Interviewer: The starting design is a nanobody against the RQC P-site tRNA stabilizing factor from Bacillota.

The target sequence is: MRLDKYLKTARILKRREAAKELALQSRIWINDRIAKPSSEVHIGDQIRIRFGYRLLEIQVMDIQKQVSKQNAQTLFEVIKEEKIDEED

The nanobody sequence is: QVQLQESGGGLVQAGGSLRLSCAASGNTSSINLTGWYRQAPGKERELVASIYRNGNANYADSVKGRFTISRDNAKNTVYLQMNSLKPEDTAVYYCAADESLINILGGPNGEGYDYWGQGTQVTVSS

A model of the two together, with the target as the first chain:
Amino acid sequence: MRLDKYLKTARILKRREAAKELALQSRIWINDRIAKPSSEVHIGDQIRIRFGYRLLEIQVMDIQKQVSKQNAQTLFEVIKEEKIDEED
Amino acid sequence: QVQLQESGGGLVQAGGSLRLSCAASGNTSSINLTGWYRQAPGKERELVASIYRNGNANYADSVKGRFTISRDNAKNTVYLQMNSLKPEDTAVYYCAADESLINILGGPNGEGYDYWGQGTQVTVSS
Repeated sequence: MRLDKYLKTARILKRREAAKELALQSRIWINDRIAKPSSEVHIGDQIRIRFGYRLLEIQVMDIQKQVSKQNAQTLFEVIKEEKIDEED
Repeated sequence: QVQLQESGGGLVQAGGSLRLSCAASGNTSSINLTGWYRQAPGKERELVASIYRNGNANYADSVKGRFTISRDNAKNTVYLQMNSLKPEDTAVYYCAADESLINILGGPNGEGYDYWGQGTQVTVSS
């Protein structure tokens, strides 16, 4: 599944365009490599997302084309969030 | 829909403690992120602390080591334990909740969170 679709479907982000914008700004990593909006997401992947002065790390637990908002939380696990003090 | 109700605010002397509660009701199973924000008169609303559904928490630098955010999943309630209170902590404290994990449009003031409480006043006297 495309990264931008996964982040929207899992409700990590509200809009697919927001996921595209972050990825195009080199603010999303999959397994420590900079990702594109079209990057393929697999179960077990580590995704890091930078937004503002924060860095969120999640692990991909499942991938589904459609999921209710009640079940979207089963698609990922939050590992940690860190504050970033440095400009990038 | 989700409704948020804050409680536990009030007047306290500097060095004192308060515990704020944010009780969530309605369709709460969809909430991934809950945050406490505060706004002092003449200042912008700012993040105090936030907590993910799984318990991972974050704090503003100004409150780190003094405030603790926690959640009780059985009660659908998020708490903010505020210790070593200072006059600078005087503000209206707001609970906010979001169905997404990341709120890019909200920025540091939380704009764009799906749900907000009415606010509770915390006043710290010297």

How does it sit?

Designer: All structures and outcomes here are computed, not measured. Numbering is sequential along each chain, with no antibody scheme. In the binder's CDR3 loop, L101 and I102 rest on a hydrophobic patch, while D98 and D114 form salt bridges with target K14, and E99 with target K69. CDR2 lies against the target strand around V78, and CDR1 meets the target helix bearing K69 and Q73. Each candidate is built from and compared with the reference, the best design so far.

Interviewer: Explain what I to L at position 102 does to binding.

Designer: It impairs predicted binding. The isoleucine nestles among target I12, L13, I49, F51 and L56, with a backbone hydrogen bond to I12. The leucine variant cannot be placed reliably. Since both residues are hydrophobic, shape probably matters here.

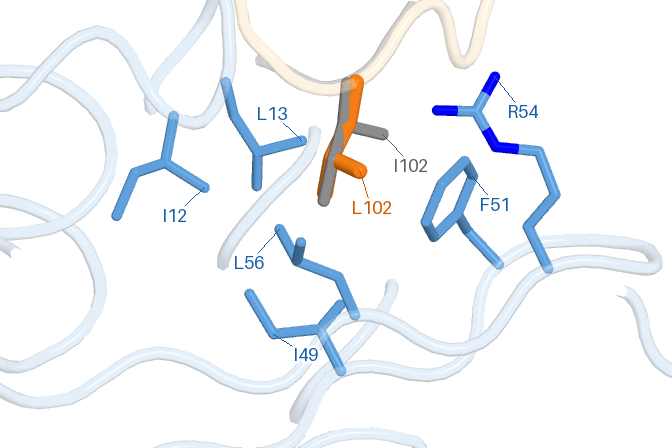
I to L at position 102, with the old side chain gray, the new one orange, and target residues including I12, I49 and F51 blue. Each close-up shows one of several predicted models, with close polar atoms joined by dashes; a bond that most other predictions lack is treated as absent in the text.

Interviewer: What does L to G at position 101 do to affinity?

Designer: It lowers predicted affinity. The leucine contacts target I12, L56, F76 and V78, and its backbone hydrogen-bonds to those of target R11 and I12. With glycine, no dependable pose emerges, plausibly because the patch goes unfilled and the loop becomes more flexible.

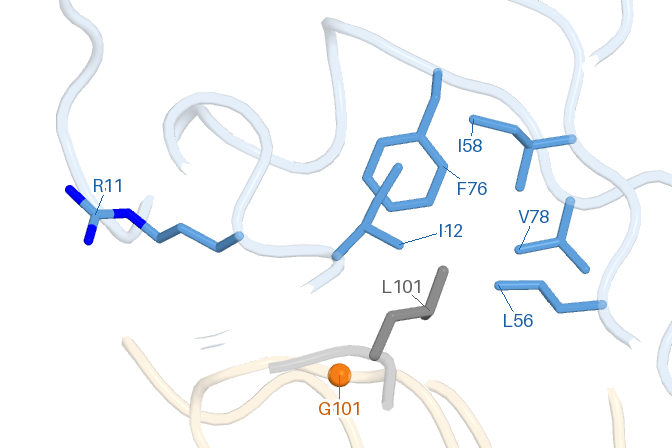
L to G at position 101, near target I12, L56, F76 and V78.

Interviewer: Can Y to Q at position 52 be regarded as beneficial?

Designer: No, it is predicted to be detrimental. This CDR2 tyrosine lies against target L56, V78 and E81 and hydrogen-bonds to E81. Glutamine leaves the pose uncertain. It can form hydrogen bonds, but presumably cannot replace the ring's broad surface.

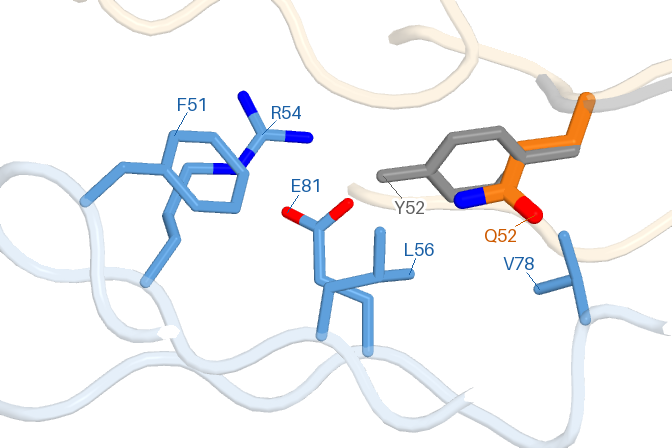
Y to Q at position 52, overlaid on the reference pose, near target L56, V78 and E81.

Interviewer: Does the candidate with N to Q at position 32 hold on more tightly?

Designer: In the predictions, yes, and it becomes the reference. The CDR1 asparagine grazes target R11, Q73 and F76, while glutamine grazes K69, Q73 and F76. Its longer reach may help, but such light contacts do not explain the gain.

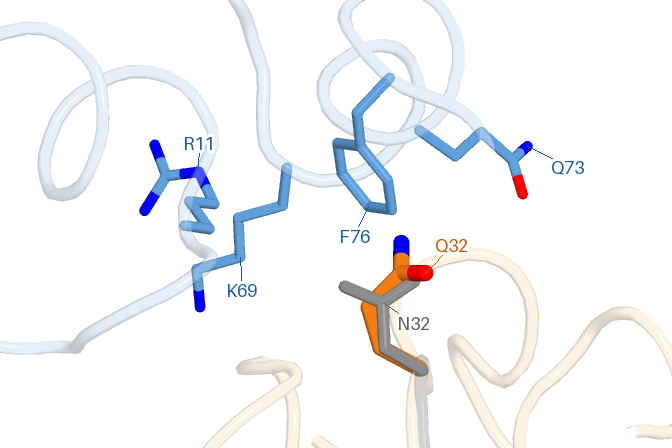
N to Q at position 32, near target R11, K69, Q73 and F76.

Interviewer: Explain what S to A at position 100 does.

Designer: It leaves predicted binding about the same, so serine stays. Either residue leans on target K14, suggesting the hydroxyl adds little. Binder I104 gains contact with target A18, to no clear benefit.

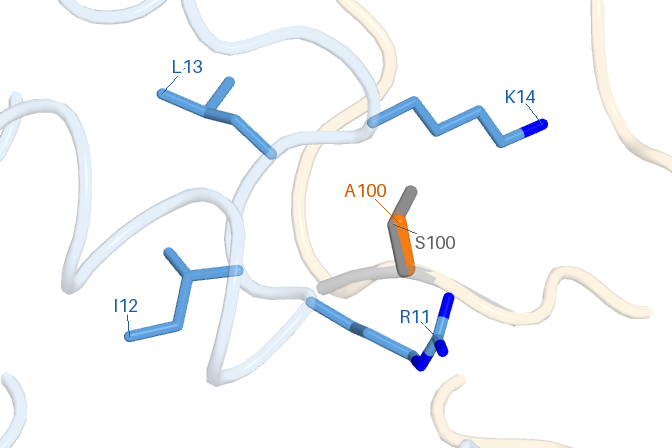
S to A at position 100, near target L13 and K14.

Interviewer: What does Y to L at position 52 do to affinity?

Designer: It lowers computed affinity. Leucine only brushes target E81, giving up the tyrosine's hydrogen bond and its packing against target L56 and V78. Binder N54 also loses its hydrogen bond to the target V78 backbone, and binder K64 nears the like-charged target K83. A new hydrogen bond from binder N58 to target R54 apparently cannot compensate.

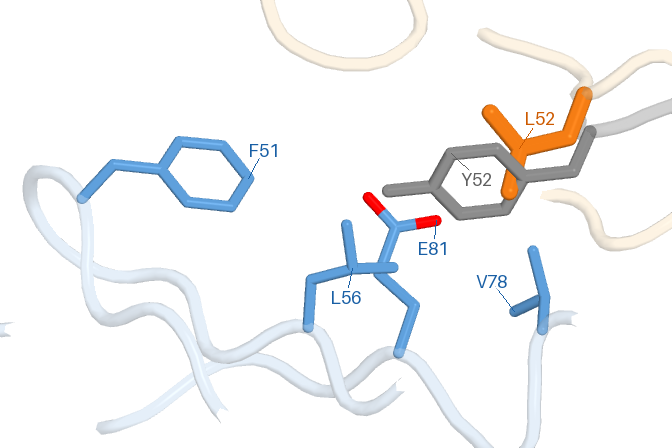
Y to L at position 52, near target L56, V78 and E81.

Interviewer: Is L to E at position 101 beneficial?

Designer: No, it is predicted to be severely detrimental. The leucine's well-defined seat gives way to an uncertain pose. Burying a carboxylate among target I12, L56, F76 and V78 would likely strip away its water without supplying a partner charge.

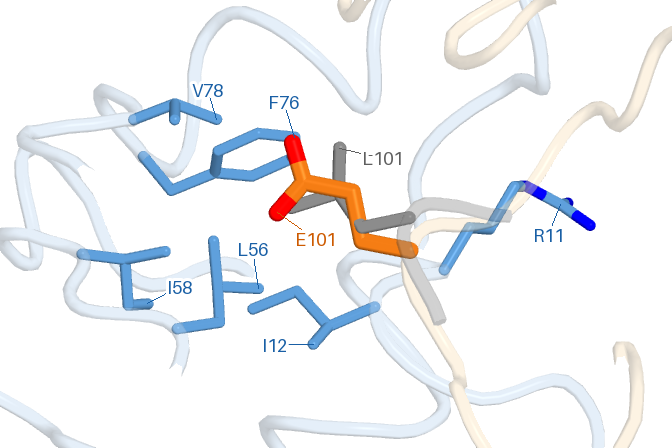
L to E at position 101, overlaid on the reference pose, near target I12, L56, F76 and V78.

Interviewer: Does L to M at position 101 give a tighter hold?

Designer: Seemingly not; the modelled grip loosens greatly, with no trustworthy placement. Methionine is hydrophobic but unbranched and more flexible, so the patch appears to need leucine's shape as well as its greasiness.

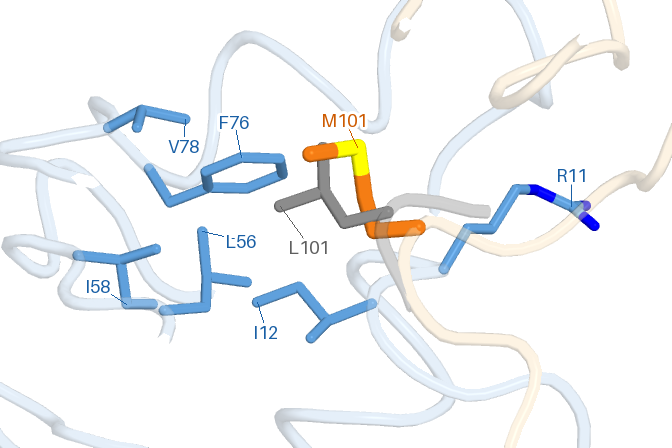
L to M at position 101, near target I12, L56, F76 and V78.

Interviewer: Explain what N to R at position 54 does to binding.

Designer: It sharply impairs predicted binding. The CDR2 asparagine hydrogen-bonds to target E77 and the backbone of target V78, whereas arginine yields no reliable arrangement. Its charge could complement E77, but it is probably too long for this close approach to the strand.

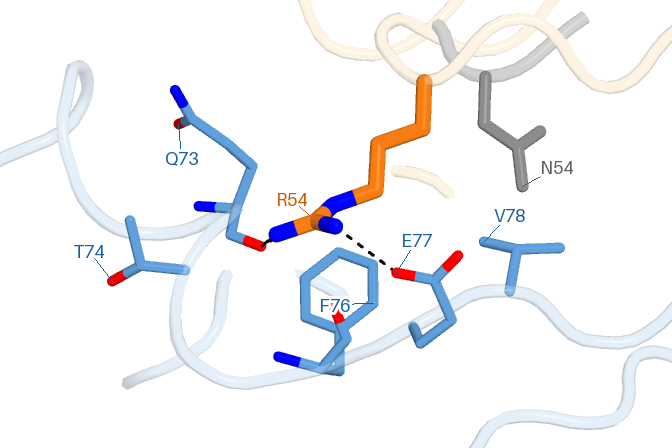
N to R at position 54, near target F76, E77 and V78.

Interviewer: What does S to A at position 29 do to affinity?

Designer: Nothing meaningful; predicted affinity holds steady and the reference stands. The CDR1 serine skims target Q70 and Q73. Alanine sits more snugly against Q70, but that contact seems to count for little.

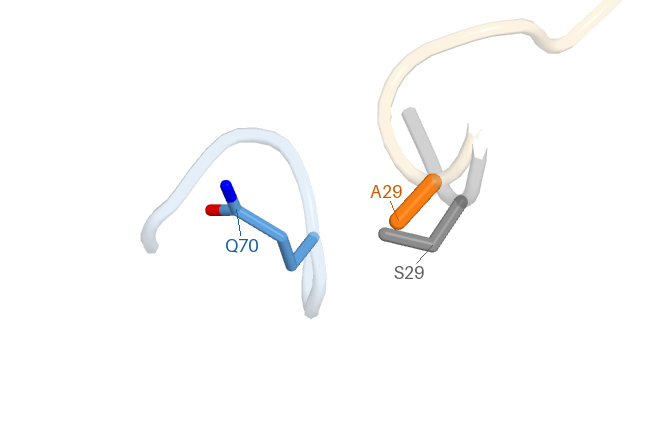
S to A at position 29, near target Q70.

Interviewer: Can L to R at position 101 be considered helpful?

Designer: No, it is expected to be very harmful, and the pose is unresolved. Arginine puts a long, charged side chain where leucine meets nonpolar target residues. This patch seems to reject charge of either sign.

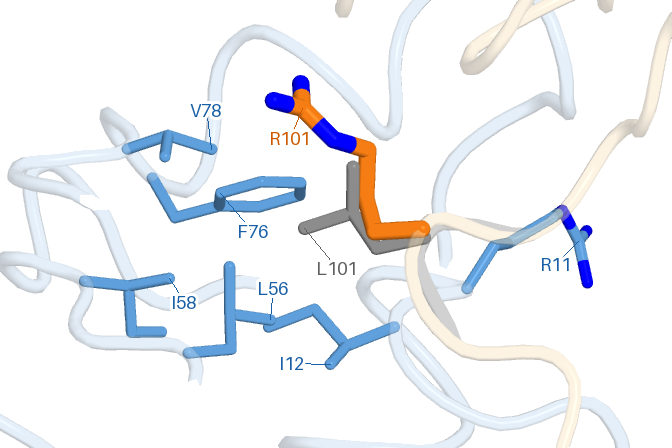
L to R at position 101, near target I12, L56, F76 and V78.

Interviewer: Does the candidate with N to V at position 56 hold on more tightly?

Designer: Yes, far more tightly in the predictions, and it becomes the reference. Both residues at this CDR2 position rest against target V78, and binder I104 gains contact with target A18. Valine's nonpolar surface plausibly suits V78 better than an amide does, although the contacts hardly account for so large a gain.

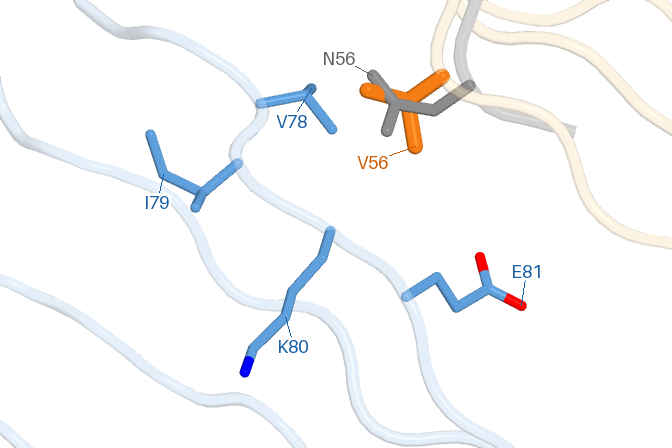
N to V at position 56, near target V78, I79 and K80.

Interviewer: Explain what S to A at position 100 does in this new reference.

Designer: It again leaves predicted binding essentially unchanged. Contact with target K14 persists with or without the hydroxyl, and serine is retained.

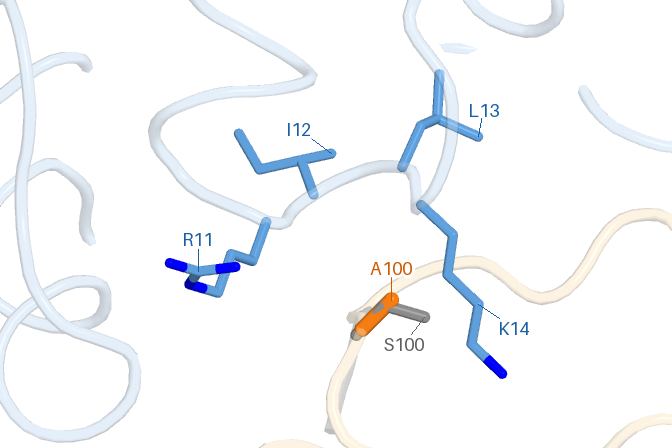
S to A at position 100, near target R11, I12, L13 and K14.

Interviewer: What does V to I at position 56 do to affinity?

Designer: Computed affinity holds steady, so valine stays. Isoleucine keeps the contact with target V78 and reaches target I79, while binder I104 loses target A18. These changes may offset each other, or valine may already supply enough nonpolar surface.

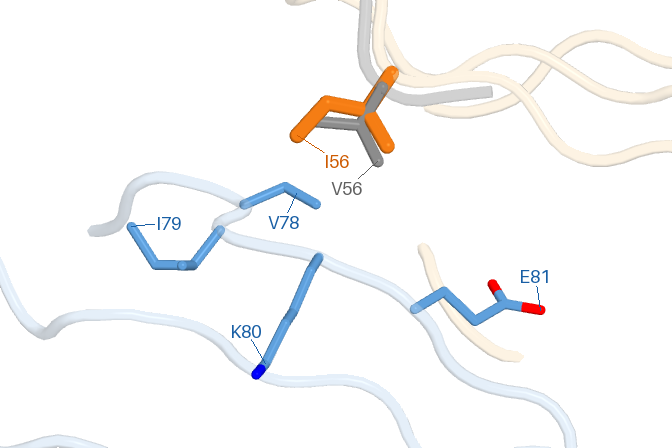
V to I at position 56, near target V78, I79 and K80.

Interviewer: Is Q to H at position 32 beneficial for engaging the target?

Designer: No, it is predicted to be detrimental. Glutamine lightly touches target K69, Q73 and F76, whereas histidine presses against A72, Q73 and F76. More contact is not necessarily better, and the rigid ring may fit less comfortably than a flexible amide.

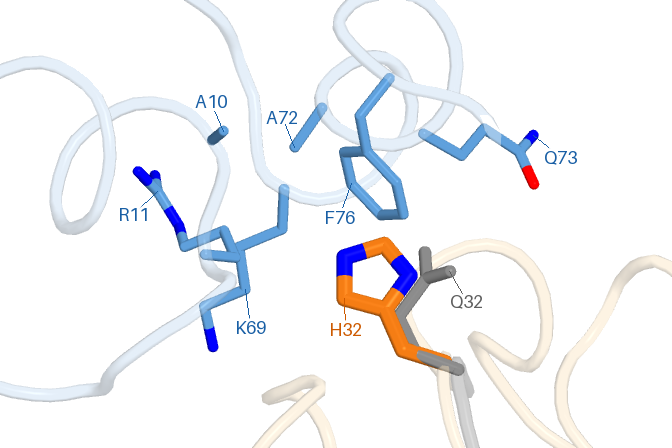
Q to H at position 32, near target K69, A72, Q73 and F76.

Interviewer: Does N to P at position 103 tighten the hold?

Designer: Seemingly yes; the modelled grip improves, and this candidate becomes the reference. Both residues only graze target K14. Nearby, binder L105 gains contact with target L22 as binder I104 loses target A18. Proline restricts the backbone, so it may steady CDR3 in a favorable shape.

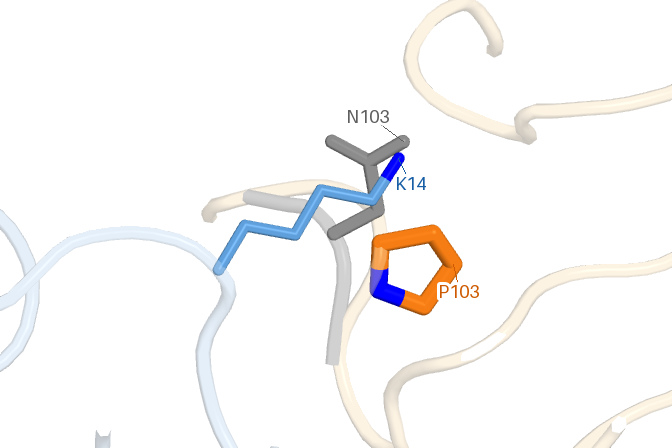
N to P at position 103, near target K14.

Interviewer: Explain what Y to H at position 52 does to binding.

Designer: It weakens predicted binding. Histidine keeps the hydrogen bond to target E81 and contact with target V78, but loses the tyrosine's packing against target L56 and E81. That suggests the larger ring matters beyond positioning a hydrogen bond.

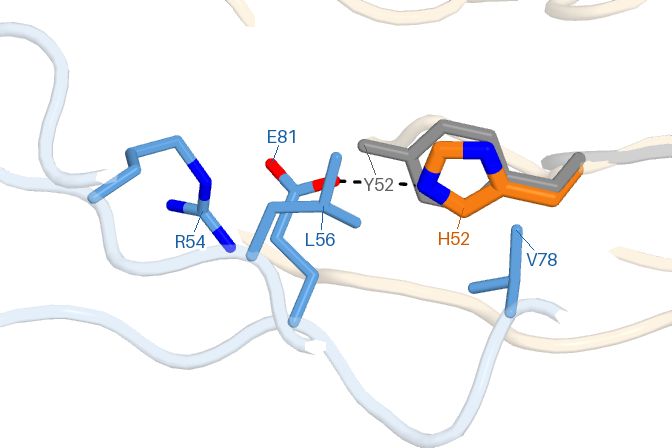
Y to H at position 52, near target L56, V78 and E81.

Interviewer: What does S to G at position 30 do to affinity?

Designer: Nothing meaningful is predicted, and serine stays. It rests against target K69, which glycine scarcely reaches, so this CDR1 contact appears dispensable.

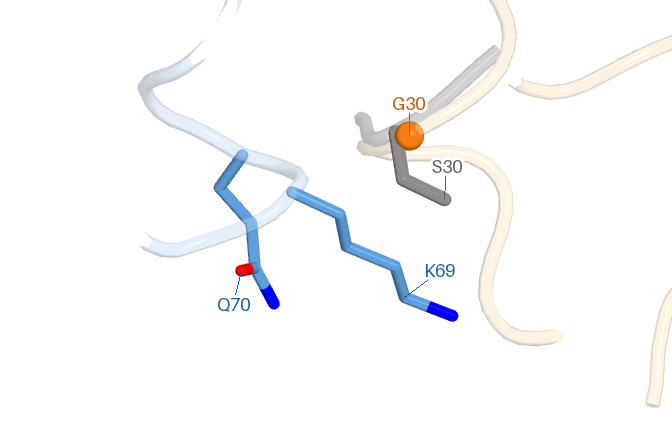
S to G at position 30, near target K69 and Q70.

Interviewer: Which design comes out best overall?

Designer: The one combining three substitutions: N to Q at position 32, N to V at position 56 and N to P at position 103. It is predicted to bind far better than the start, with a confidently modelled interface.

Its sequence is: QVQLQESGGGLVQAGGSLRLSCAASGNTSSIQLTGWYRQAPGKERELVASIYRNGVANYADSVKGRFTISRDNAKNTVYLQMNSLKPEDTAVYYCAADESLIPILGGPNGEGYDYWGQGTQVTVSS

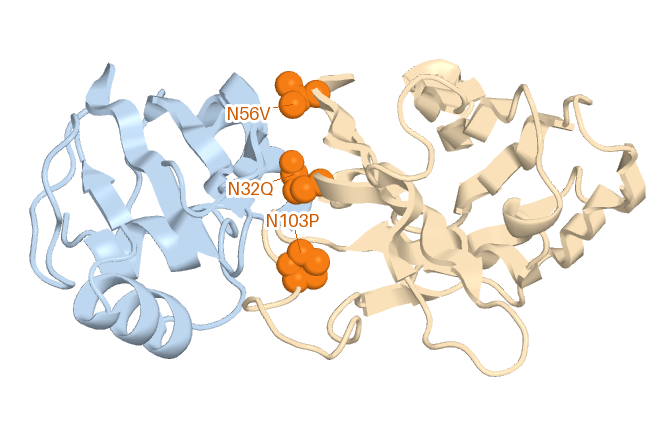
The whole final complex, with the target pale blue, the binder pale orange and the side chains that differ from the start as orange spheres.

Interviewer: What does this target want from a binder?

Designer: The predictions favor binder L101 and I102 on the hydrophobic patch, where even similar side chains fare worse. Along the target strand around V78, they favor the large, hydrogen-bonding ring of binder Y52, the short amide of binder N54, and valine or isoleucine at binder position 56. They also prefer glutamine at binder position 32 and proline at 103, though neither makes much direct contact.

Binder D98, E99, D114 and D61 keep their salt bridges to target lysines, but no candidate tests them. Binder positions 29, 30 and 100 tolerate the smaller residues tried, without gain. The predictions argue against smaller side chains at binder position 52, histidine at 32 and glycine at 101, and most strongly against charge or methionine at 101 and arginine at 54.